Researcher: The target is an HTH cro/C1-type domain-containing protein from Paenibacillaceae.

Target sequence: MHIGRCLLPEILKELNWTQQDLADKTGISRSHIADICRKRYVTMSLPTALKVAFATGRPVESLYEIFYDEEESR

Starting nanobody: QVQLQESGGGLVQAGGSLRLSCAASGHTSSILAMGWFRQAPGKEREFVGAIFFGDDSTSYADSVKDRFTISRDNAKNTVYLEMNNLKPEDTAVYYCAALAPRPGSTSYLYTQYYWGQGTQVTVSS

Computed backbone of the complex, before any changes:
Amino acid sequence: MHIGRCLLPEILKELNWTQQDLADKTGISRSHIADICRKRYVTMSLPTALKVAFATGRPVESLYEIFYDEEESR
Amino acid sequence: QVQLQESGGGLVQAGGSLRLSCAASGHTSSILAMGWFRQAPGKEREFVGAIFFGDDSTSYADSVKDRFTISRDNAKNTVYLEMNNLKPEDTAVYYCAALAPRPGSTSYLYTQYYWGQGTQVTVSS
């Protein structure tokens, strides 16, 4: 398994949220959220990922493209 | 599997306080975070706040920041929502939620939410 690009921009679009809306809901600074969205191949920390997942109601794995090896996809 | 039971809801006058509790049972050692959502009639469910089990950090929606506090009883897998200076717009069904790995998964990446049944909070003016 390896992790591809961050999908947070797409999630925000689906929710019709601005980056500031997510910041207001998570307590993460808007500038940090902008960095996460812009740096699509840099992973966020687990605590940050949990905050974003919880606030959006989405599972953690939905925050990134996920690529599986055949053995792992079982 | 994780089961969640909320308690503590009720009717309170504006400016008042309530404390909600959420007790987790089942596969509680796998829980990564617990928190609270609320839903008012005709509105979408919204995030209120959460506590993250790795470091006990908390996160709050701006609308409740400085009025609501989340804490955890380490011995009981119970999370509390202390609500102070309540306003009529806080009226909603409050849902406890837990985020944990899916049953049968060997990876923290594969997660799901578990939800309580909800408890009504009504703030009269």
């Amino acid at each position: 398994m390896h992790i591809g690009r961050c999908l947070l921009p797409e999630i925000l679009k689906e929710l019709n949220w601005t980056q500031q809306d997510l910041a207001d809901k998570t307590g993460i600074s808007r500038s940090h959220i902008a960095d996460i969205c812009r740096k699509r191949y840099v992973t966020m920390s687990l605590p940050t990922a949990l905050k974003v997942a919880f606030a959006t109601g989405r599972p953690v794995e939905s925050l990134y493209e996920i690529f599986y090896d055949e053995e792992e996809s079982r | 599997q994780v089961q969640l039971q909320e308690s503590g809801g009720g009717l309170v006058q504006a400016g008042g306080s309530l404390r909600l509790s959420c007790a987790a049972s089942g596969h509680t050692s796998s829980i990564l975070a617990m928190g609270w959502f609320r839903q008012a009639p005709g509105k979408e469910r919204e995030f209120v706040g959460a506590i993250f089990f790795g470091d006990d950090s908390t996160s709050y929606a701006d609308s409740v920041k400085d009025r609501f506090t989340i804490s955890r009883d380490n011995a009981k897998n119970t999370v509390y929502l202390e609500m102070n200076n309540l306003k009529p717009e806080d009226t909603a069904v409050y849902y406890c939620a837990a985020l944990a790995p899916r049953p049968g998964s060997t990876s923290y990446l594969y997660t799901q939410y578990y939800w309580g049944q909800g408890t009504q909070v009504t703030v009269s003016s």

How does the nanobody sit?

Modeller: Every structure and binding outcome here is computed, not measured, and numbering runs sequentially along each chain. Binder Ala33, Phe37, Phe47, Ala50, Ala97, Leu99 and Tyr113 surround target Phe54. The binder's CDR3 also grips target Glu61 through an Arg102 salt bridge and hydrogen bonds from Leu109 and Thr111.

Researcher: If we introduce Ser57Asp and Leu109Phe, should we expect improvement?

Modeller: No, expect no meaningful change. In CDR2, Ser57 grazes target Lys51, while Leu109 packs against target Met1, Val60, Glu61 and Ile66. The mutant has no reliable pose, so its contacts are unknown.

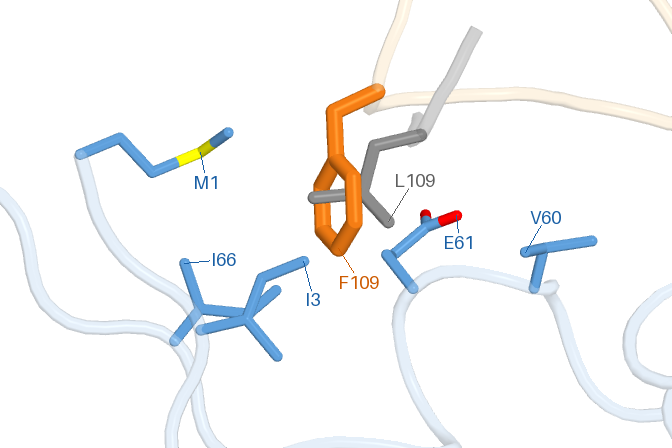
Leu109Phe near target Met1, Glu61 and Ile66, with the old side chain gray, the new orange and target residues blue. Here and below, any dashes link polar atoms that lie close in one sampled model; a bond that most other predictions lack is treated as absent in the text.

Researcher: Is a mutant with Phe52His and Ser57Asp likely to gain or lose affinity?

Modeller: Likely to lose it. Phe52 in CDR2 lies against target Leu50 and Lys51. Polar histidine may suit that surface poorly, but the pose is uncertain and the aspartate could contribute.

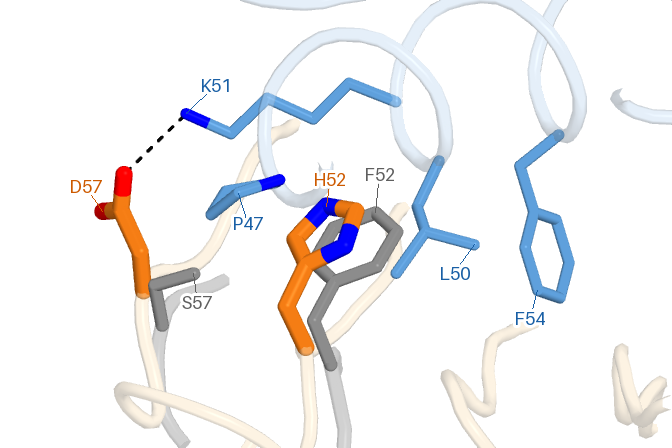
Phe52His and Ser57Asp near target Leu50, Lys51 and Phe54.

Researcher: Does Leu109Phe with Tyr113Phe enhance binding?

Modeller: Yes, it is predicted to, and this becomes the running best. Phe109 trades target Met1 and Val60 for Ile3, keeping Ile66 and its backbone bond to Glu61. Phe113 still packs against target Phe54, Gly57 and Arg58, without tyrosine's hydrogen bonds to the target backbone. Binder Phe37 and Tyr108 now reach target Gly57 and Leu46 respectively, while Tyr110 loses its hydrogen bond to target Tyr68. Better packing may outweigh the lost bonds, though neither mutation can be credited alone.

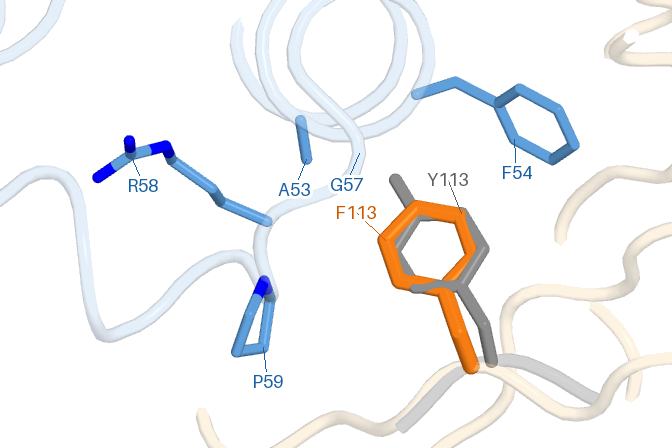
Tyr113Phe near target Phe54, Gly57 and Arg58.

Researcher: Would one anticipate weaker binding than the running best with Ser59Asn and Phe109Val?

Modeller: Yes, weaker binding is anticipated. Ser59 in CDR2 hydrogen-bonds to the backbone of target Thr26. Longer asparagine might miss that bond, and valine might fall short of target Ile3 and Ile66, but no dependable pose confirms either.

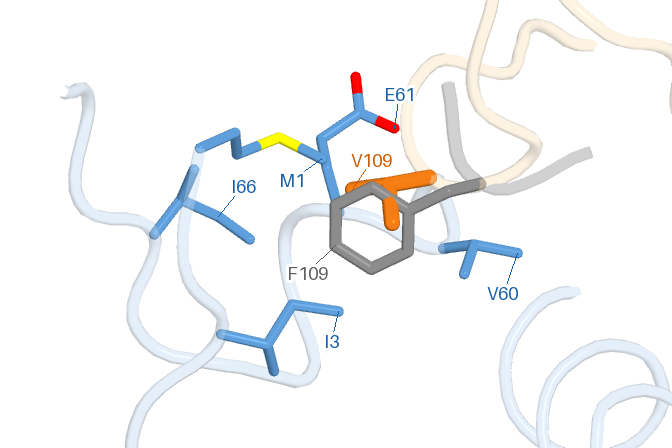
Phe109Val near target Ile3, Glu61 and Ile66.

Researcher: After Ser57Tyr, does the binder attach better?

Modeller: No, it is modelled to attach about as before. Where serine only brushes target Lys51, tyrosine packs against it and target Thr26, and hydrogen-bonds to the latter's backbone. The extra contacts bring no evident benefit, so Ser57 stays.

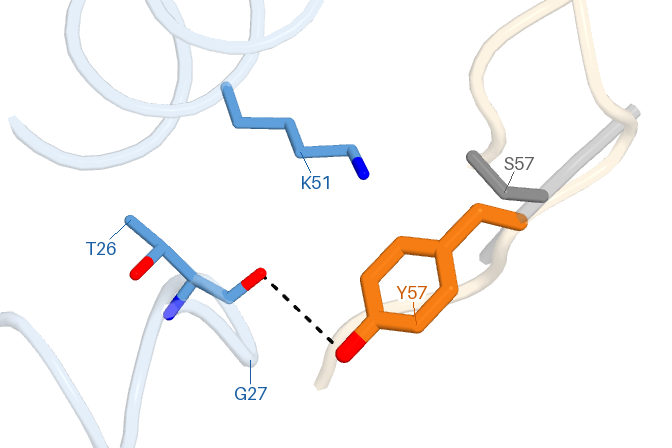
Ser57Tyr near target Thr26 and Lys51.

Researcher: What's the verdict on Ala97Asn with Tyr110Arg?

Modeller: Unfavorable: much weaker predicted binding, with no trustworthy pose. In CDR3, Ala97 touches target Phe54, and Tyr110 rests on target Met1 and Glu61. Asparagine may crowd a hydrophobic spot, and arginine gives up aromatic packing. The nearby opposite charge does not rescue the pair.

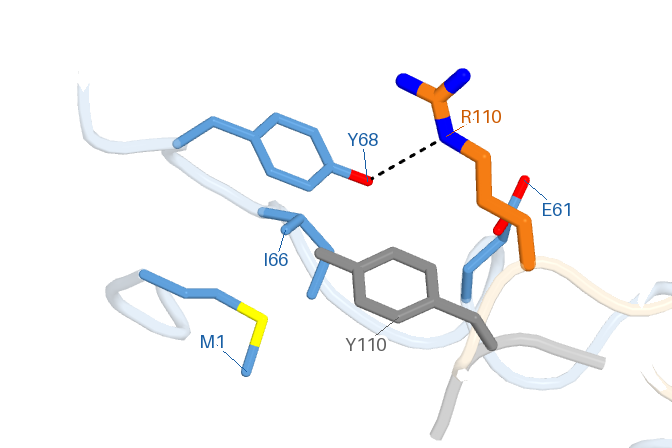
Tyr110Arg near target Met1 and Glu61.

Researcher: Should we expect Leu99Phe to improve the binder?

Modeller: No, expect a decline. Leu99 in CDR3 packs against target Phe54. The new pose is uncertain, but a larger, rigid ring probably fits there less well, hydrophobic though it is.

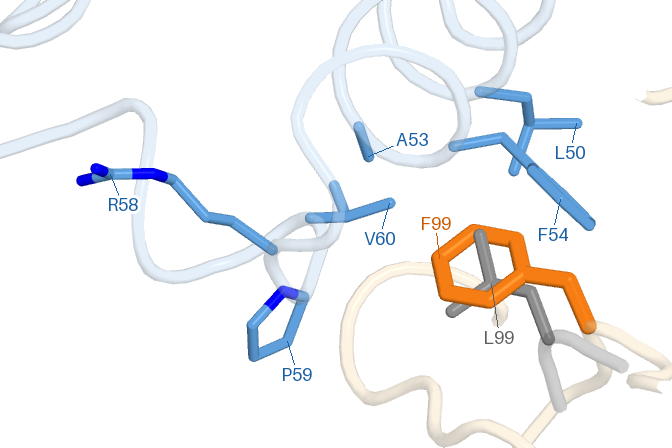
Leu99Phe near target Leu50, Ala53 and Phe54.

Researcher: Is Tyr108Trp likely to gain or lose affinity?

Modeller: Likely neither. Both rings lie against target Leu46, and binder Phe109 picks up target Val60. The site seems to accept the larger ring without rewarding it, so Tyr108 remains.

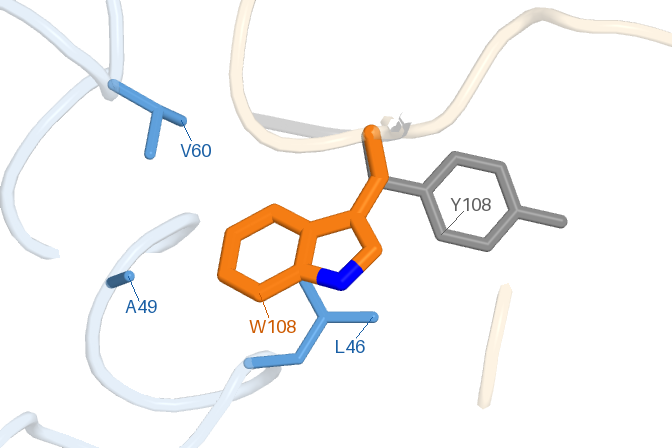
Tyr108Trp near target Leu46 and Val60.

Researcher: Does Phe52Gln with Arg102His enhance binding?

Modeller: No, it reduces predicted binding and leaves the pose unresolved. In the running best, Phe52 covers target Leu50, Lys51 and Phe54, while Arg102 only skims target Glu61. Losing the hydrophobic ring is a plausible cause, although histidine also gives up arginine's reach and dependable charge.

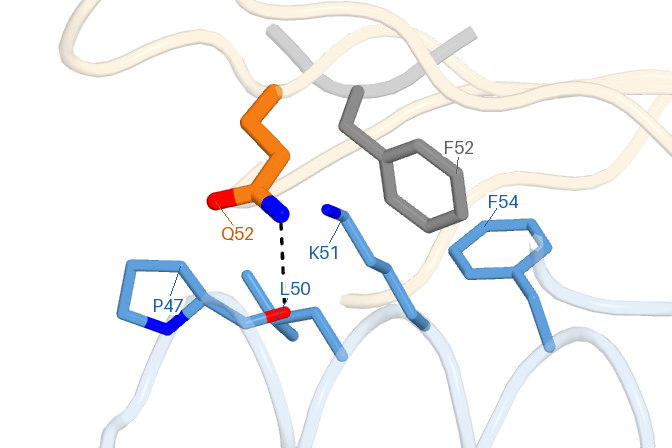
Phe52Gln near target Leu50, Lys51 and Phe54.

Researcher: Would one anticipate Met34Ala to bind less well?

Modeller: No, comparable binding is anticipated. This CDR1 position makes only glancing contact with target Phe54 as either residue, suggesting its side chain adds little to the interface. Met34 is retained.

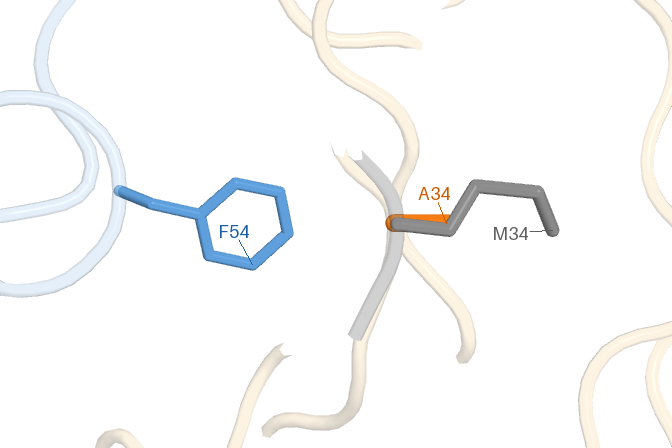
Met34Ala near target Phe54.

Researcher: With Met34Gln and Pro101Arg, does the binder attach better?

Modeller: Yes, it is computed to attach better, giving a new running best. Gln34 just grazes target Phe54, as methionine does, and neither proline nor arginine at 101 in CDR3 keeps steady contact with the target. The contacts don't explain the gain or show which mutation matters.

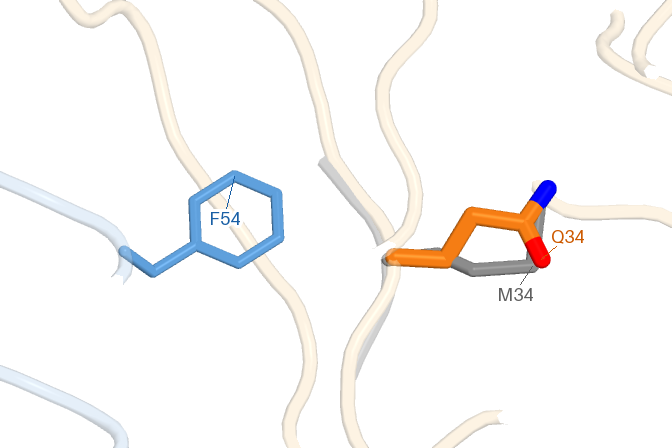
Met34Gln near target Phe54.

Researcher: What's the verdict on Leu99Ala with Tyr110Asp?

Modeller: Unfavorable: far weaker predicted binding, and no settled pose. Alanine could leave a gap beside target Phe54, while aspartate replaces a packing ring with negative charge near target Glu61. Either could be costly.

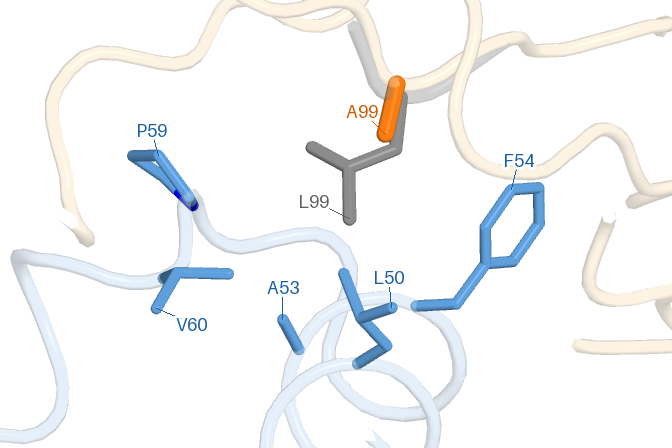
Leu99Ala near target Ala53 and Phe54, with the mutant laid onto the earlier design's pose.

Researcher: If we introduce Leu99Phe and Phe113Arg, should we expect improvement?

Modeller: No, expect a steep decline, with the pose in doubt. Both original residues pack against target Phe54, and Leu99Phe alone is already predicted to weaken an earlier design. Arginine may add to the harm by bringing charge to a hydrophobic contact beside positively charged target Arg58.

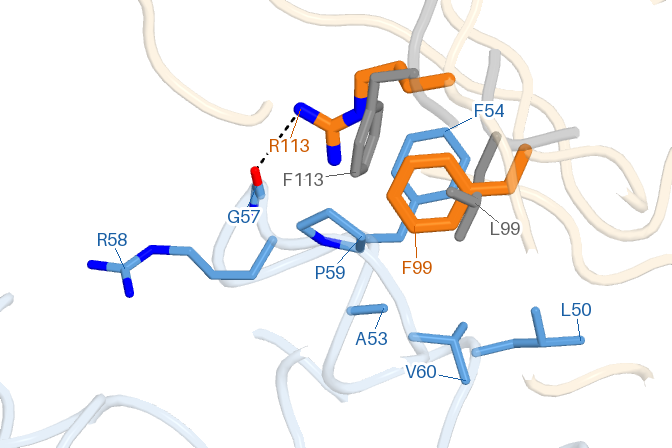
Leu99Phe and Phe113Arg near target Phe54, Gly57 and Arg58.

Researcher: Is Tyr110Phe likely to gain or lose affinity?

Modeller: Likely to gain, and it becomes the running best. Both rings pack against target Met1 and Glu61. Tyrosine's hydrogen bond to target Tyr68 is already absent, so removing the hydroxyl may avoid shielding an unpartnered polar group from water.

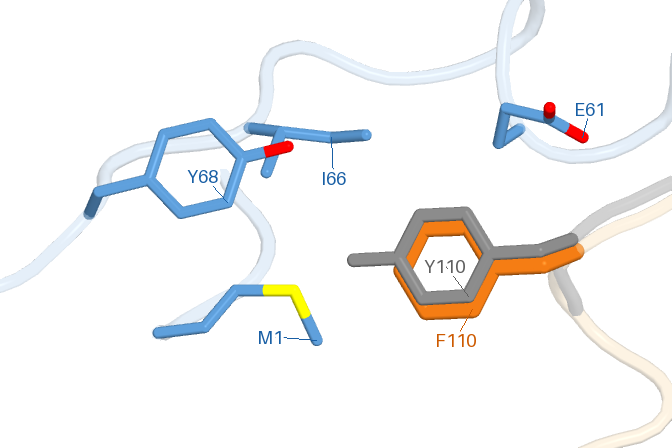
Tyr110Phe near target Met1, Glu61 and Tyr68.

Researcher: Does Phe110Val with Phe113Met enhance binding?

Modeller: No, predicted binding falls sharply. Val110 loses target Met1 and scarcely reaches target Glu61, while Met113 keeps target Phe54 and Gly57 but loses Arg58. Binder Phe109 also stops packing on target Glu61 and Ile66, and Phe37 leaves target Gly57. Both replacements are hydrophobic, so the rings' size and shape seem to matter.

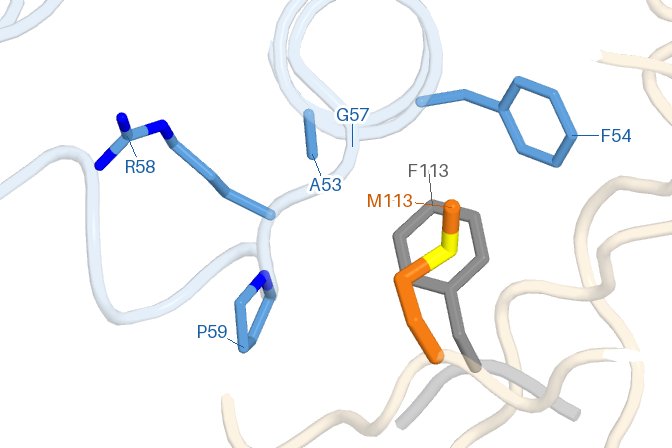
Phe113Met near target Phe54, Gly57 and Arg58.

Researcher: Would one anticipate weaker binding with Phe52Ala and Phe113Asp?

Modeller: Yes, much weaker binding is anticipated. The mutant cannot be placed reliably, but it removes two rings that touch target Phe54. Alanine is probably too small to cover target Leu50 and Lys51, and aspartate ill suited to hydrophobic packing, even with target Arg58 nearby.

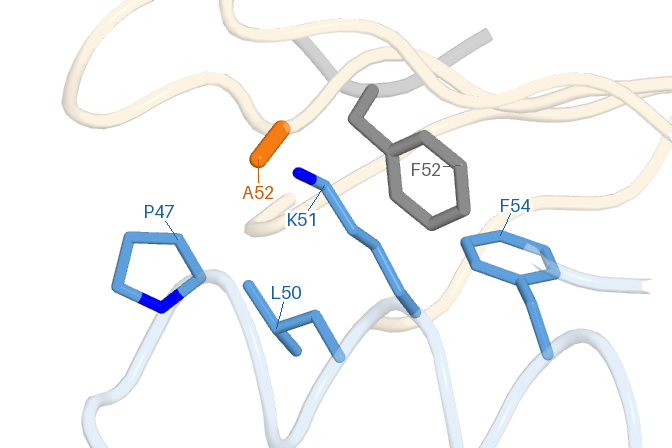
Phe52Ala near target Leu50, Lys51 and Phe54.

Researcher: Which design is best overall?

Modeller: The one carrying Met34Gln, Pro101Arg, Leu109Phe, Tyr110Phe and Tyr113Phe. It is predicted to bind far better than the start, with moderate confidence in its interface.

Final sequence: QVQLQESGGGLVQAGGSLRLSCAASGHTSSILAQGWFRQAPGKEREFVGAIFFGDDSTSYADSVKDRFTISRDNAKNTVYLEMNNLKPEDTAVYYCAALARRPGSTSYFFTQFYWGQGTQVTVSS

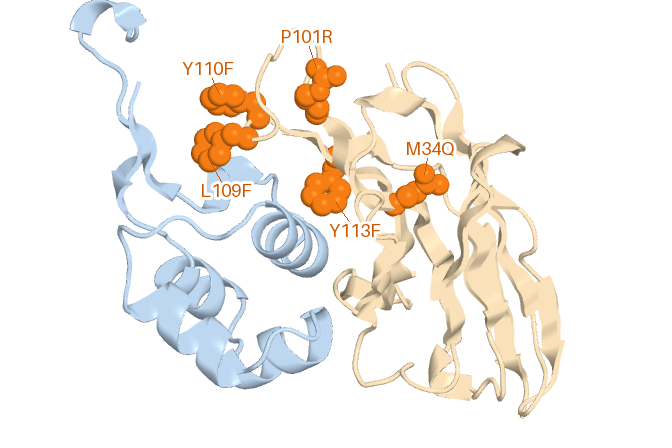
The final complex, with the target pale blue, the binder pale orange and side chains differing from the start as orange spheres.

Researcher: What does this target want from a binder?

Modeller: The predictions favor a close hydrophobic fit around target Phe54, with small binder residues at 33, 50 and 97, leucine at 99, and phenylalanine at 37, 47, 52 and 113. They also favor phenylalanine at 109 and 110, against target Met1, Ile3, Glu61 and Ile66. The best design retains polar anchors: Ser59 to target Thr26, Thr111 to target Val60 and Glu61, and Arg102 to target Glu61.

Larger rings at binder 57 and 108 bring no predicted benefit. The predictions argue against a ring at 99, and against smaller, polar or charged replacements for the phenylalanines at 52, 109, 110 and 113, though that evidence comes mostly from paired mutations.